Student: The target is a Hydrolase_4 domain-containing protein from Heligmosomoides polygyrus, with this sequence: MLGYSLGTAVASDLAASAPDGLTGVVLVAPFTSGLRLFREQPTLEKSSRIDRFTTIDKVKHIKVPLLVCHGCRDEAIPYEHGTEIEKKALRPVQAFLLPEADHMSIFNGKYLQPFQRIRL

The starting minibinder is: SKRRIRKLIRRARILLRIARREKRMLKRMIAIARRMGDKEGARLHRRELKENEAFIVFVREELAELKRELNQ

Computed backbone of the complex, before any changes:
Amino acid sequence: MLGYSLGTAVASDLAASAPDGLTGVVLVAPFTSGLRLFREQPTLEKSSRIDRFTTIDKVKHIKVPLLVCHGCRDEAIPYEHGTEIEKKALRPVQAFLLPEADHMSIFNGKYLQPFQRIRL
Amino acid sequence: SKRRIRKLIRRARILLRIARREKRMLKRMIAIARRMGDKEGARLHRRELKENEAFIVFVREELAELKRELNQ
């Protein structure tokens, strides 16, 4: 299974449910959660809106190998989100960090296709 | 600080641009899956689209709050 950018939240949620036939997960340019991505300061009082897209909470339940790929020059989603996800994953594989790639160039040429490479 | 707020505004605008592009691609992928009779693929892409739309709303709300903070 492969998730990219915003799709990594869906991919991590599906993978945490342990679907039949799943053998591994690749998350490309993930973020740990919506709130962690934008601010360290409180923005909402309601618990249902405090945090969203909480991949960091799902990866502890992914029982297959999990690979993070992230460009070190990504200005949309800092690569530290990827390294934190690797750190908290139940079964991490050593992250593939690309020193020269940004959010978009990680797909240039030979790396990955958006959204369509892996089916459940 | 206002410098940090402007940085987060720039990030929010970049993420909105990416999310809207992905939304358009997901709509095309749903149409393709339906033509091919791929019901499971269509269901997956509709779920992805729903989450993409929720993310757009989330980022727009964060952007509005950041703009208010910048003008204070």
């Amino acid at each position: 299974m492969l998730g990219y950018s915003l799709g990594t939240a869906v991919a991590s949620d599906l993978a945490a449910s342990a679907p039949d036939g799943l053998t591994g997960v690749v998350l490309v340019a993930p973020f740990t959660s919506g709130l962690r991505l934008f601010r360290e300061q409180p923005t909402l009082e309601k618990s249902s809106r405090i945090d969203r897209f909480t991949t960091i909470d799902k990866v502890k339940h992914i029982k297959v190998p999990l690979l993070v790929c992230h460009g070190c020059r990504d200005e949309a989603i800092p690569y530290e989100h990827g390294t934190e996800i690797e750190k908290k994953a139940l079964r991490p594989v050593q992250a593939f960090l690309l020193p020269e790639a940004d959010h978009m160039s990680i797909f240039n040429g030979k790396y990955l296709q958006p959204f369509q490479r892996i089916r459940l | 600080s206002k410098r940090r707020i402007r940085k987060l505004i720039r990030r929010a605008r970049i993420l909105l641009r990416i999310a809207r592009r992905e939304k358009r691609m997901l709509k095309r992928m749903i149409a393709i899956a339906r033509r091919m009779g791929d019901k499971e693929g269509a269901r997956l892409h509709r779920r992805e689209l729903k989450e993409n739309e929720a993310f757009i709303v989330f980022v727009r709300e964060e952007l509005a709050e950041l703009k208010r903070e910048l003008n204070q």

Tutor: All the structures and binding effects here are computed, and it would take experiments to confirm them.

Student: F58, on the binder's second helix, rests against the target's G34, F38, R52 and F53. Tell me whether F58->G affects binding.

Tutor: It seems to: predicted binding weakens greatly, and the variant has no reliable placement on the target. Glycine removes the ring that fits among those residues and also tends to destabilize helices, so both effects may contribute. The starting design remains the reference.

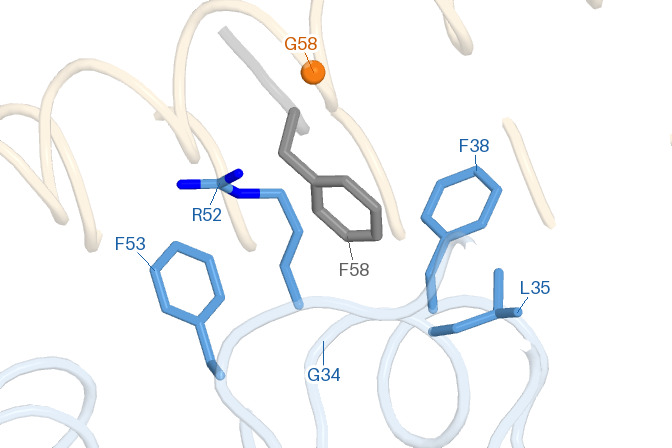
The binder's F58->G near target G34, F38, R52 and F53, with the old side chain gray, the new one orange and target residues blue. These views use one predicted model apiece and draw its polar contacts as dashes; the text counts only contacts that most of the models share.

Student: Binder E62, a turn further along, touches target F38 and forms a salt bridge with target R39. Is E62->D likely to hurt the interaction?

Tutor: Yes, it is predicted to hurt, so E62 stays. Aspartate keeps both contacts, but the binder's first helix changes partners: R10 loses its salt bridge to target E75, and R11 trades packing on target A76 and P78 for a hydrogen bond to A76's backbone. Perhaps the shorter side chain reaches R39 only if the binder shifts.

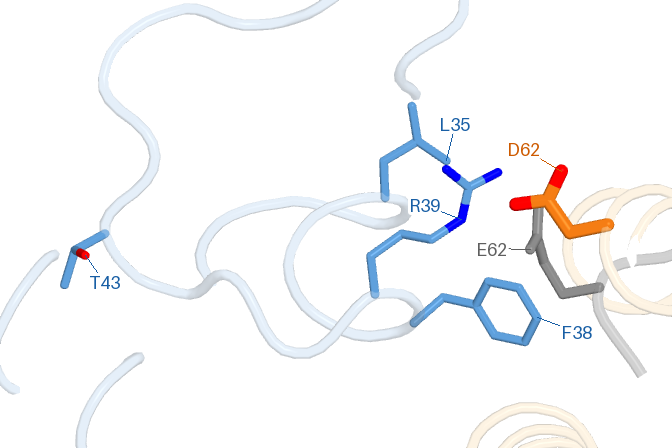
The binder's E62->D beside target F38 and R39.

Student: Binder E51, also on the second helix, lies against target V10. What does E51->F do to the strength of the complex?

Tutor: Nothing notable in the prediction, and the reference stands. The ring spreads across target L6, A9, V10 and F53, a hydrophobic patch that looks well suited to it. The contacts don't explain why that brings no gain.

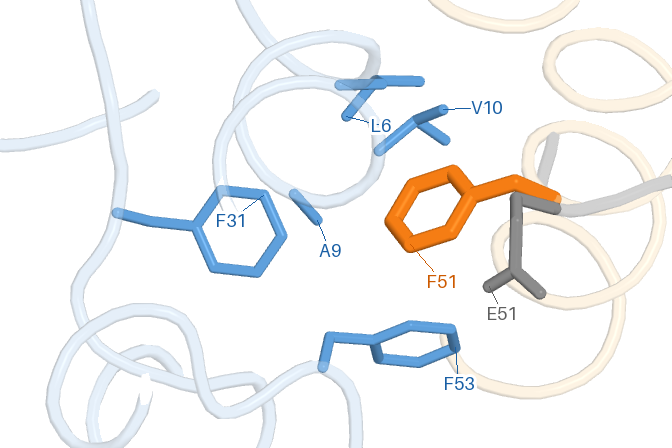
The binder's E51->F among target L6, A9, V10 and F53.

Student: Near the end of that helix, binder E69 forms a salt bridge with target R39. Choose one label for E69->K: beneficial, detrimental, or neutral.

Tutor: Neutral, as modelled, so the change isn't kept. The lysine has no lasting contact with the target. The lost bridge seems dispensable, possibly because binder E62 still pairs with R39 and an exposed lysine can turn away into water.

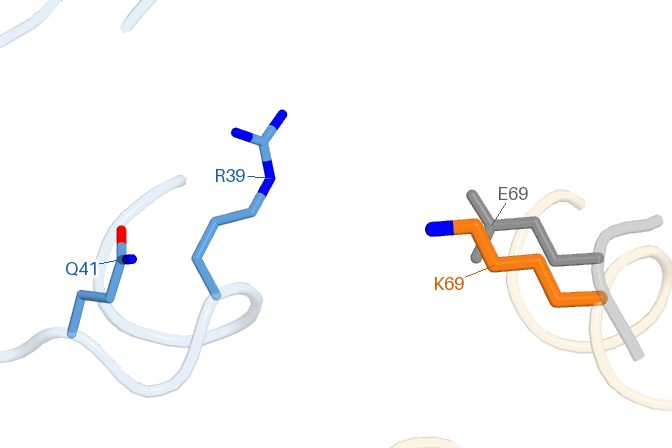
The binder's E69->K near target R39 and Q41.

Student: On the binder's first helix, L15 nestles against target L37, F38, A76 and I77. Does L15->F affect binding?

Tutor: It appears to: computed binding weakens, so leucine stays. Phenylalanine touches the same residues, but binder R10 loses its bridge to target E75, and binder R11 leaves target A76. Despite some new contacts elsewhere, I infer that the larger, rigid ring fits this hydrophobic space less well and nudges the helix.

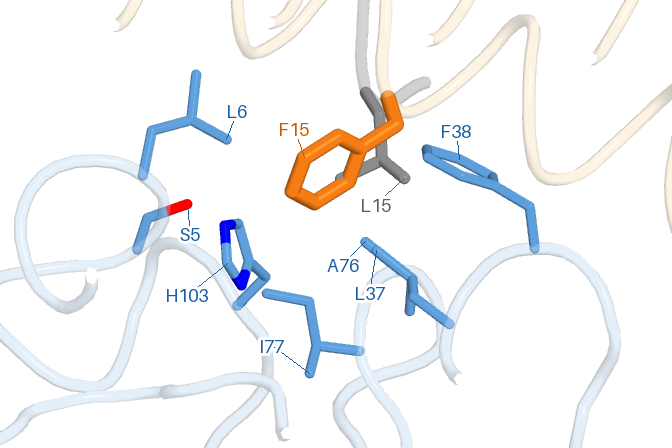
The binder's L15->F among target L37, F38, A76 and I77.

Student: Binder A12, on the same helix, touches target F38. Is A12->Y likely to harm the interaction?

Tutor: Yes, severely, according to the prediction, which no longer finds a dependable bound arrangement. Alanine's methyl group already reaches F38, so there is probably no room for a tyrosine ring. The reference keeps A12.

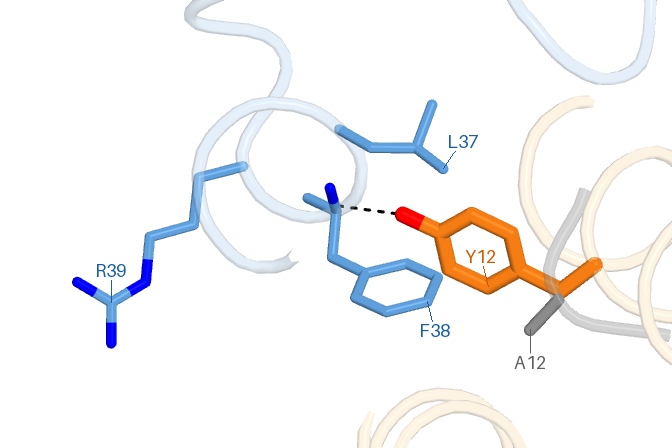
The binder's A12->Y near target L37, F38 and R39.

Student: Binder M29, late in the first helix, has no consistent contact with the target. What does M29->E do to the complex?

Tutor: Its expected strength hardly changes, and the reference is the same. Glutamate doesn't engage the target either, so the new charge probably lies outside the interface.

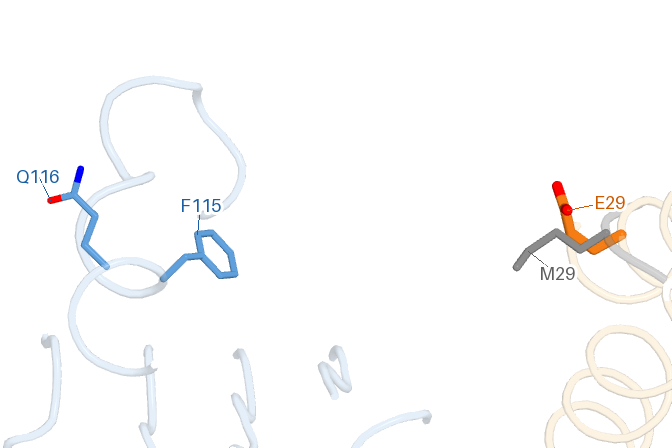
The binder's M29->E, with target F115 and Q116.

Student: Take binder L15 again, with its contacts to target L37, F38, A76 and I77. Is L15->Y beneficial, detrimental, or neutral?

Tutor: Detrimental in the prediction, so L15 remains. Tyrosine keeps L37 and F38 and hydrogen-bonds to the backbone of A76, but no longer packs against A76 or I77. Binder R10 and R11 are disturbed again. Both aromatic replacements fare worse, which suggests that bulk is the difficulty and a hydrogen bond doesn't make up for it.

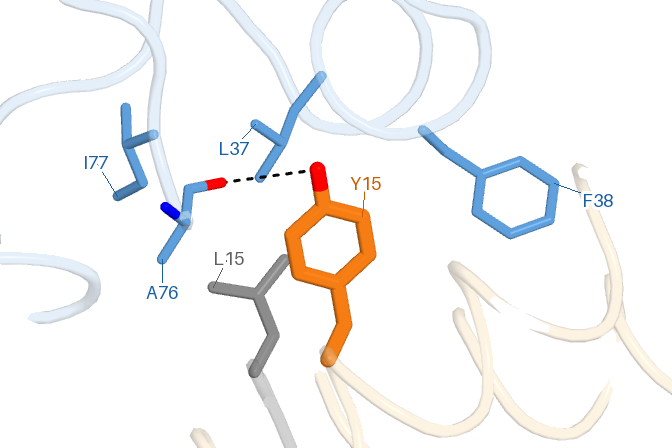
The binder's L15->Y among target L37, F38, A76 and I77.

Student: Binder E62 lies on target F38 and pairs with target R39. Tell me whether E62->Y alters binding.

Tutor: It seems to, with binding predicted to weaken. Tyrosine touches F38 and hydrogen-bonds to its backbone, but the salt bridge to R39 is gone, as is the one from binder R10 to target E75. Since aspartate also does worse, the position probably needs both glutamate's charge and its reach. E62 stays.

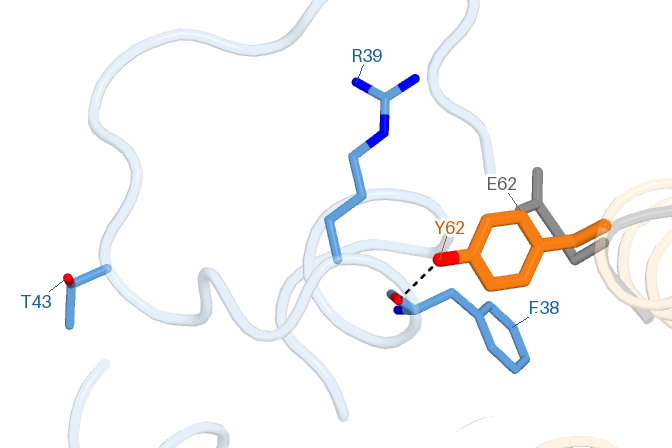
The binder's E62->Y beside target F38 and R39.

Student: Binder M25, on the first helix, makes no persistent target contact. Would M25->Q hurt the interaction?

Tutor: No, the modelled interaction stays about the same, and the change isn't adopted. Glutamine also stays clear of the target. As with binder M29, this position seems to tolerate a polar side chain because it contributes little to the interface.

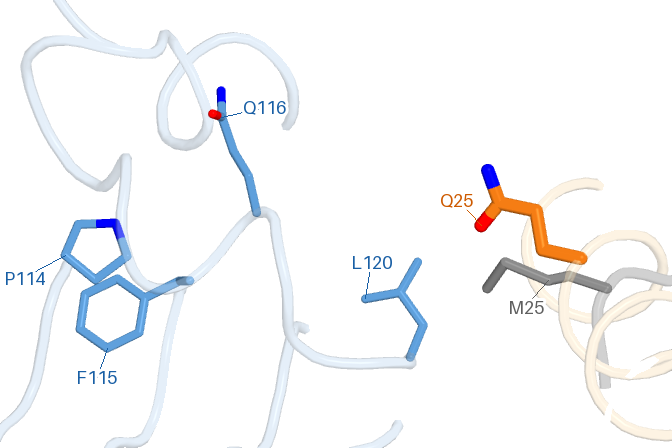
The binder's M25->Q, with target P114, F115, Q116 and L120.

Student: Back to binder E51, which touches target V10. What does E51->N do to the strength of the complex?

Tutor: It is predicted to strengthen it, and this variant becomes the reference. Asparagine keeps V10, adds target F53 and hydrogen-bonds to the backbone of target L6. Phenylalanine also removes the charge and reaches F53 without helping, so the likely advantage is a compact amide placed to make that hydrogen bond.

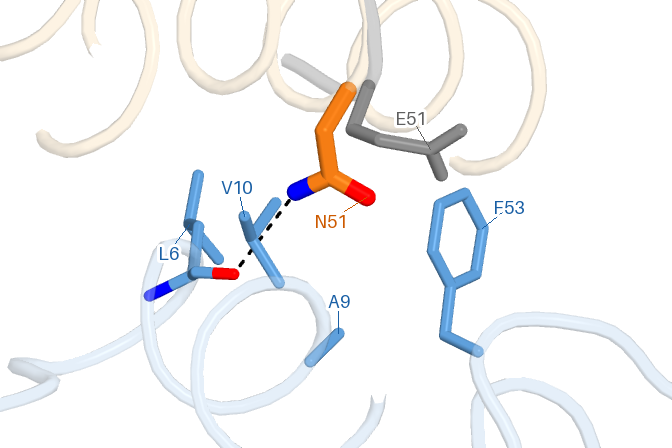
The binder's E51->N among target L6, A9, V10 and F53.

Student: In this reference, E22 on the binder's first helix hydrogen-bonds to target S5 and touches target L6. Choose a label for E22->H: beneficial, detrimental, or neutral.

Tutor: Detrimental, by the computed estimate, so E22 stays. Histidine holds no stable contact with the target, and binder I14 also comes away from target A76. The ring may be unable to lie against the target as the flexible glutamate does.

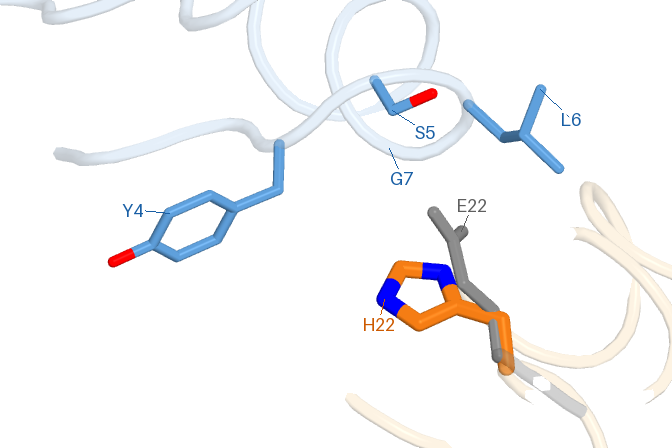
The binder's E22->H near target Y4, S5 and L6.

Student: That binder residue, I14, touches target A76 in the reference. Tell me whether I14->L affects binding.

Tutor: It seems to: predicted binding improves, and the new reference carries both E51->N and I14->L. Leucine keeps A76 and also reaches target E75, while the bridge from binder E69 to target R39 reappears. Leucine branches further from the backbone than isoleucine and favors helices more, so a better fit to this target loop or a steadier helix could explain the gain.

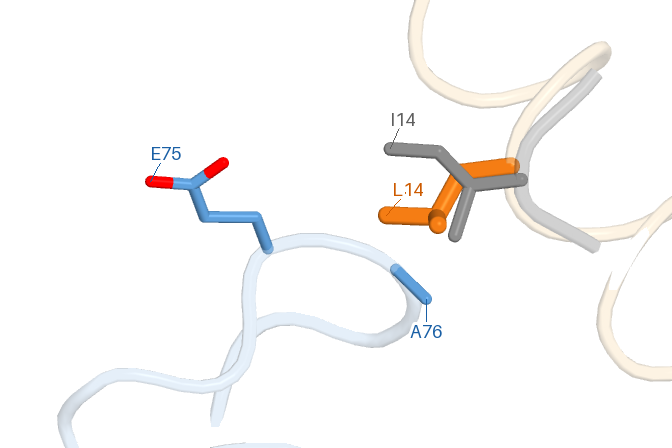
The binder's I14->L beside target E75 and A76.

Student: Binder E22 now touches only target L6. Is E22->H likely to hurt the interaction in this reference?

Tutor: Yes, the prediction is again weaker, and glutamate is retained. Histidine touches target Y4 in place of L6, and binder R4 loses its contact and salt bridge with target E40. This reference has no hydrogen bond from E22 to target S5 to lose, so the loss of L6 packing is the more consistent explanation.

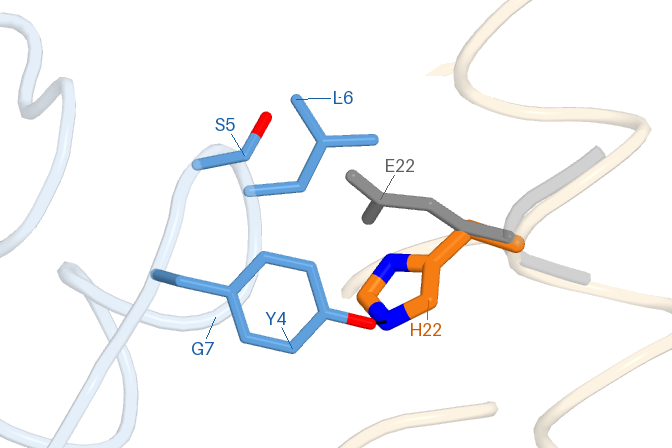
The binder's E22->H in the updated reference, near target Y4, S5 and L6.

Student: Binder R4, near the start of the first helix, lies against target E40 and forms a salt bridge with it. What does R4->E do to the complex?

Tutor: Its computed strength shows no notable change, so the reference keeps R4. The glutamate makes no sustained target contact. As with binder E69, reversing a charge near a chain end costs little, probably because salt bridges exposed to water contribute only weakly.

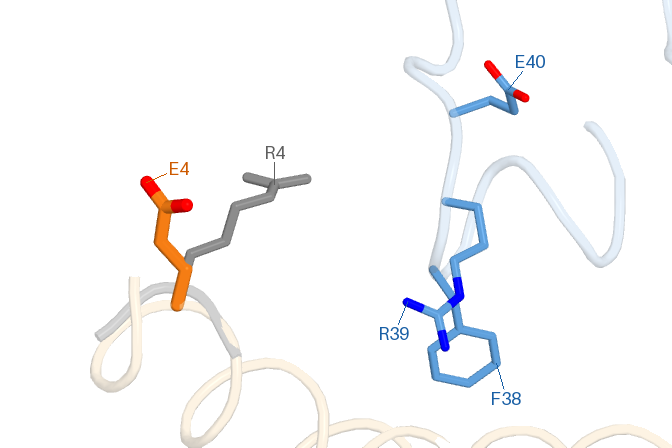
The binder's R4->E near target F38, R39 and E40.

Student: Binder F55, on the second helix, sits among target L6, F31, L37 and F53. Which label fits F55->Y: beneficial, detrimental, or neutral?

Tutor: Detrimental, with a large predicted loss, so F55 stays. Tyrosine still touches L6, F31 and F53 but loses L37. Binder L8 also leaves target F38, and binder F58 leaves target R52. The added hydroxyl likely crowds a hydrophobic pocket, where it would shed water without gaining a hydrogen-bond partner.

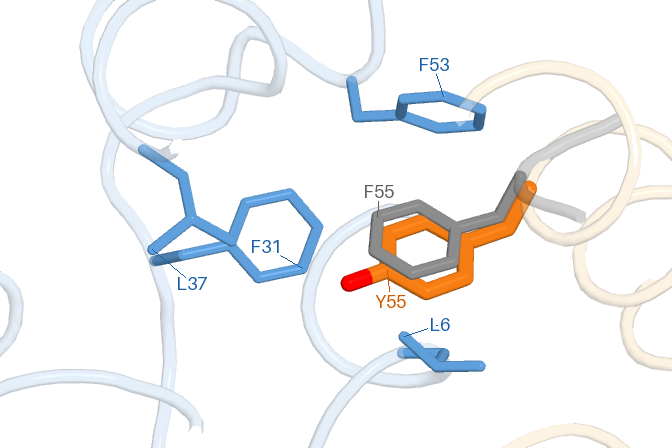
The binder's F55->Y among target L6, F31, L37 and F53.

Student: Which design is best overall?

Tutor: The one carrying E51->N and I14->L. It is predicted to bind far better than the starting design, and its interface is modelled with confidence. Its sequence is: SKRRIRKLIRRARLLLRIARREKRMLKRMIAIARRMGDKEGARLHRRELKNNEAFIVFVREELAELKRELNQ

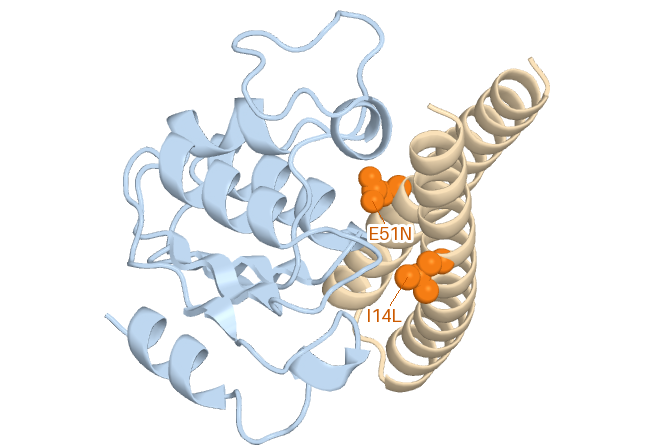
The whole final complex, with the target pale blue, the binder pale orange and the side chains changed by I14->L and E51->N as orange spheres.

Student: What does this target want from a binder?

Tutor: The predictions favor a closely fitted hydrophobic center. On the binder's second helix, that means phenylalanine at 55, among target L6, F31, L37 and F53, and at 58, against target G34, L35, F38, R52 and F53. On the first helix, it means a small alanine at 12 facing target F38, leucine at 15 against target F38 and A76, and leucine at 14 along target E75 and A76.

Around that center, they favor asparagine at binder position 51 to hydrogen-bond with the backbone of target L6, glutamate at 62 to reach target R39, and glutamate over histidine at 22, beside target L6. Binder positions 4, 25, 29 and 69 appear more forgiving, though each is tested with just one replacement.

In the binder, the predictions argue against removing the ring at 58, adding a hydroxyl at 55, putting aromatic bulk at 12 or 15, and shortening or neutralizing the acid at 62. Extra contacts alone don't ensure better predicted binding here, so each side chain should match the size and polarity of its site.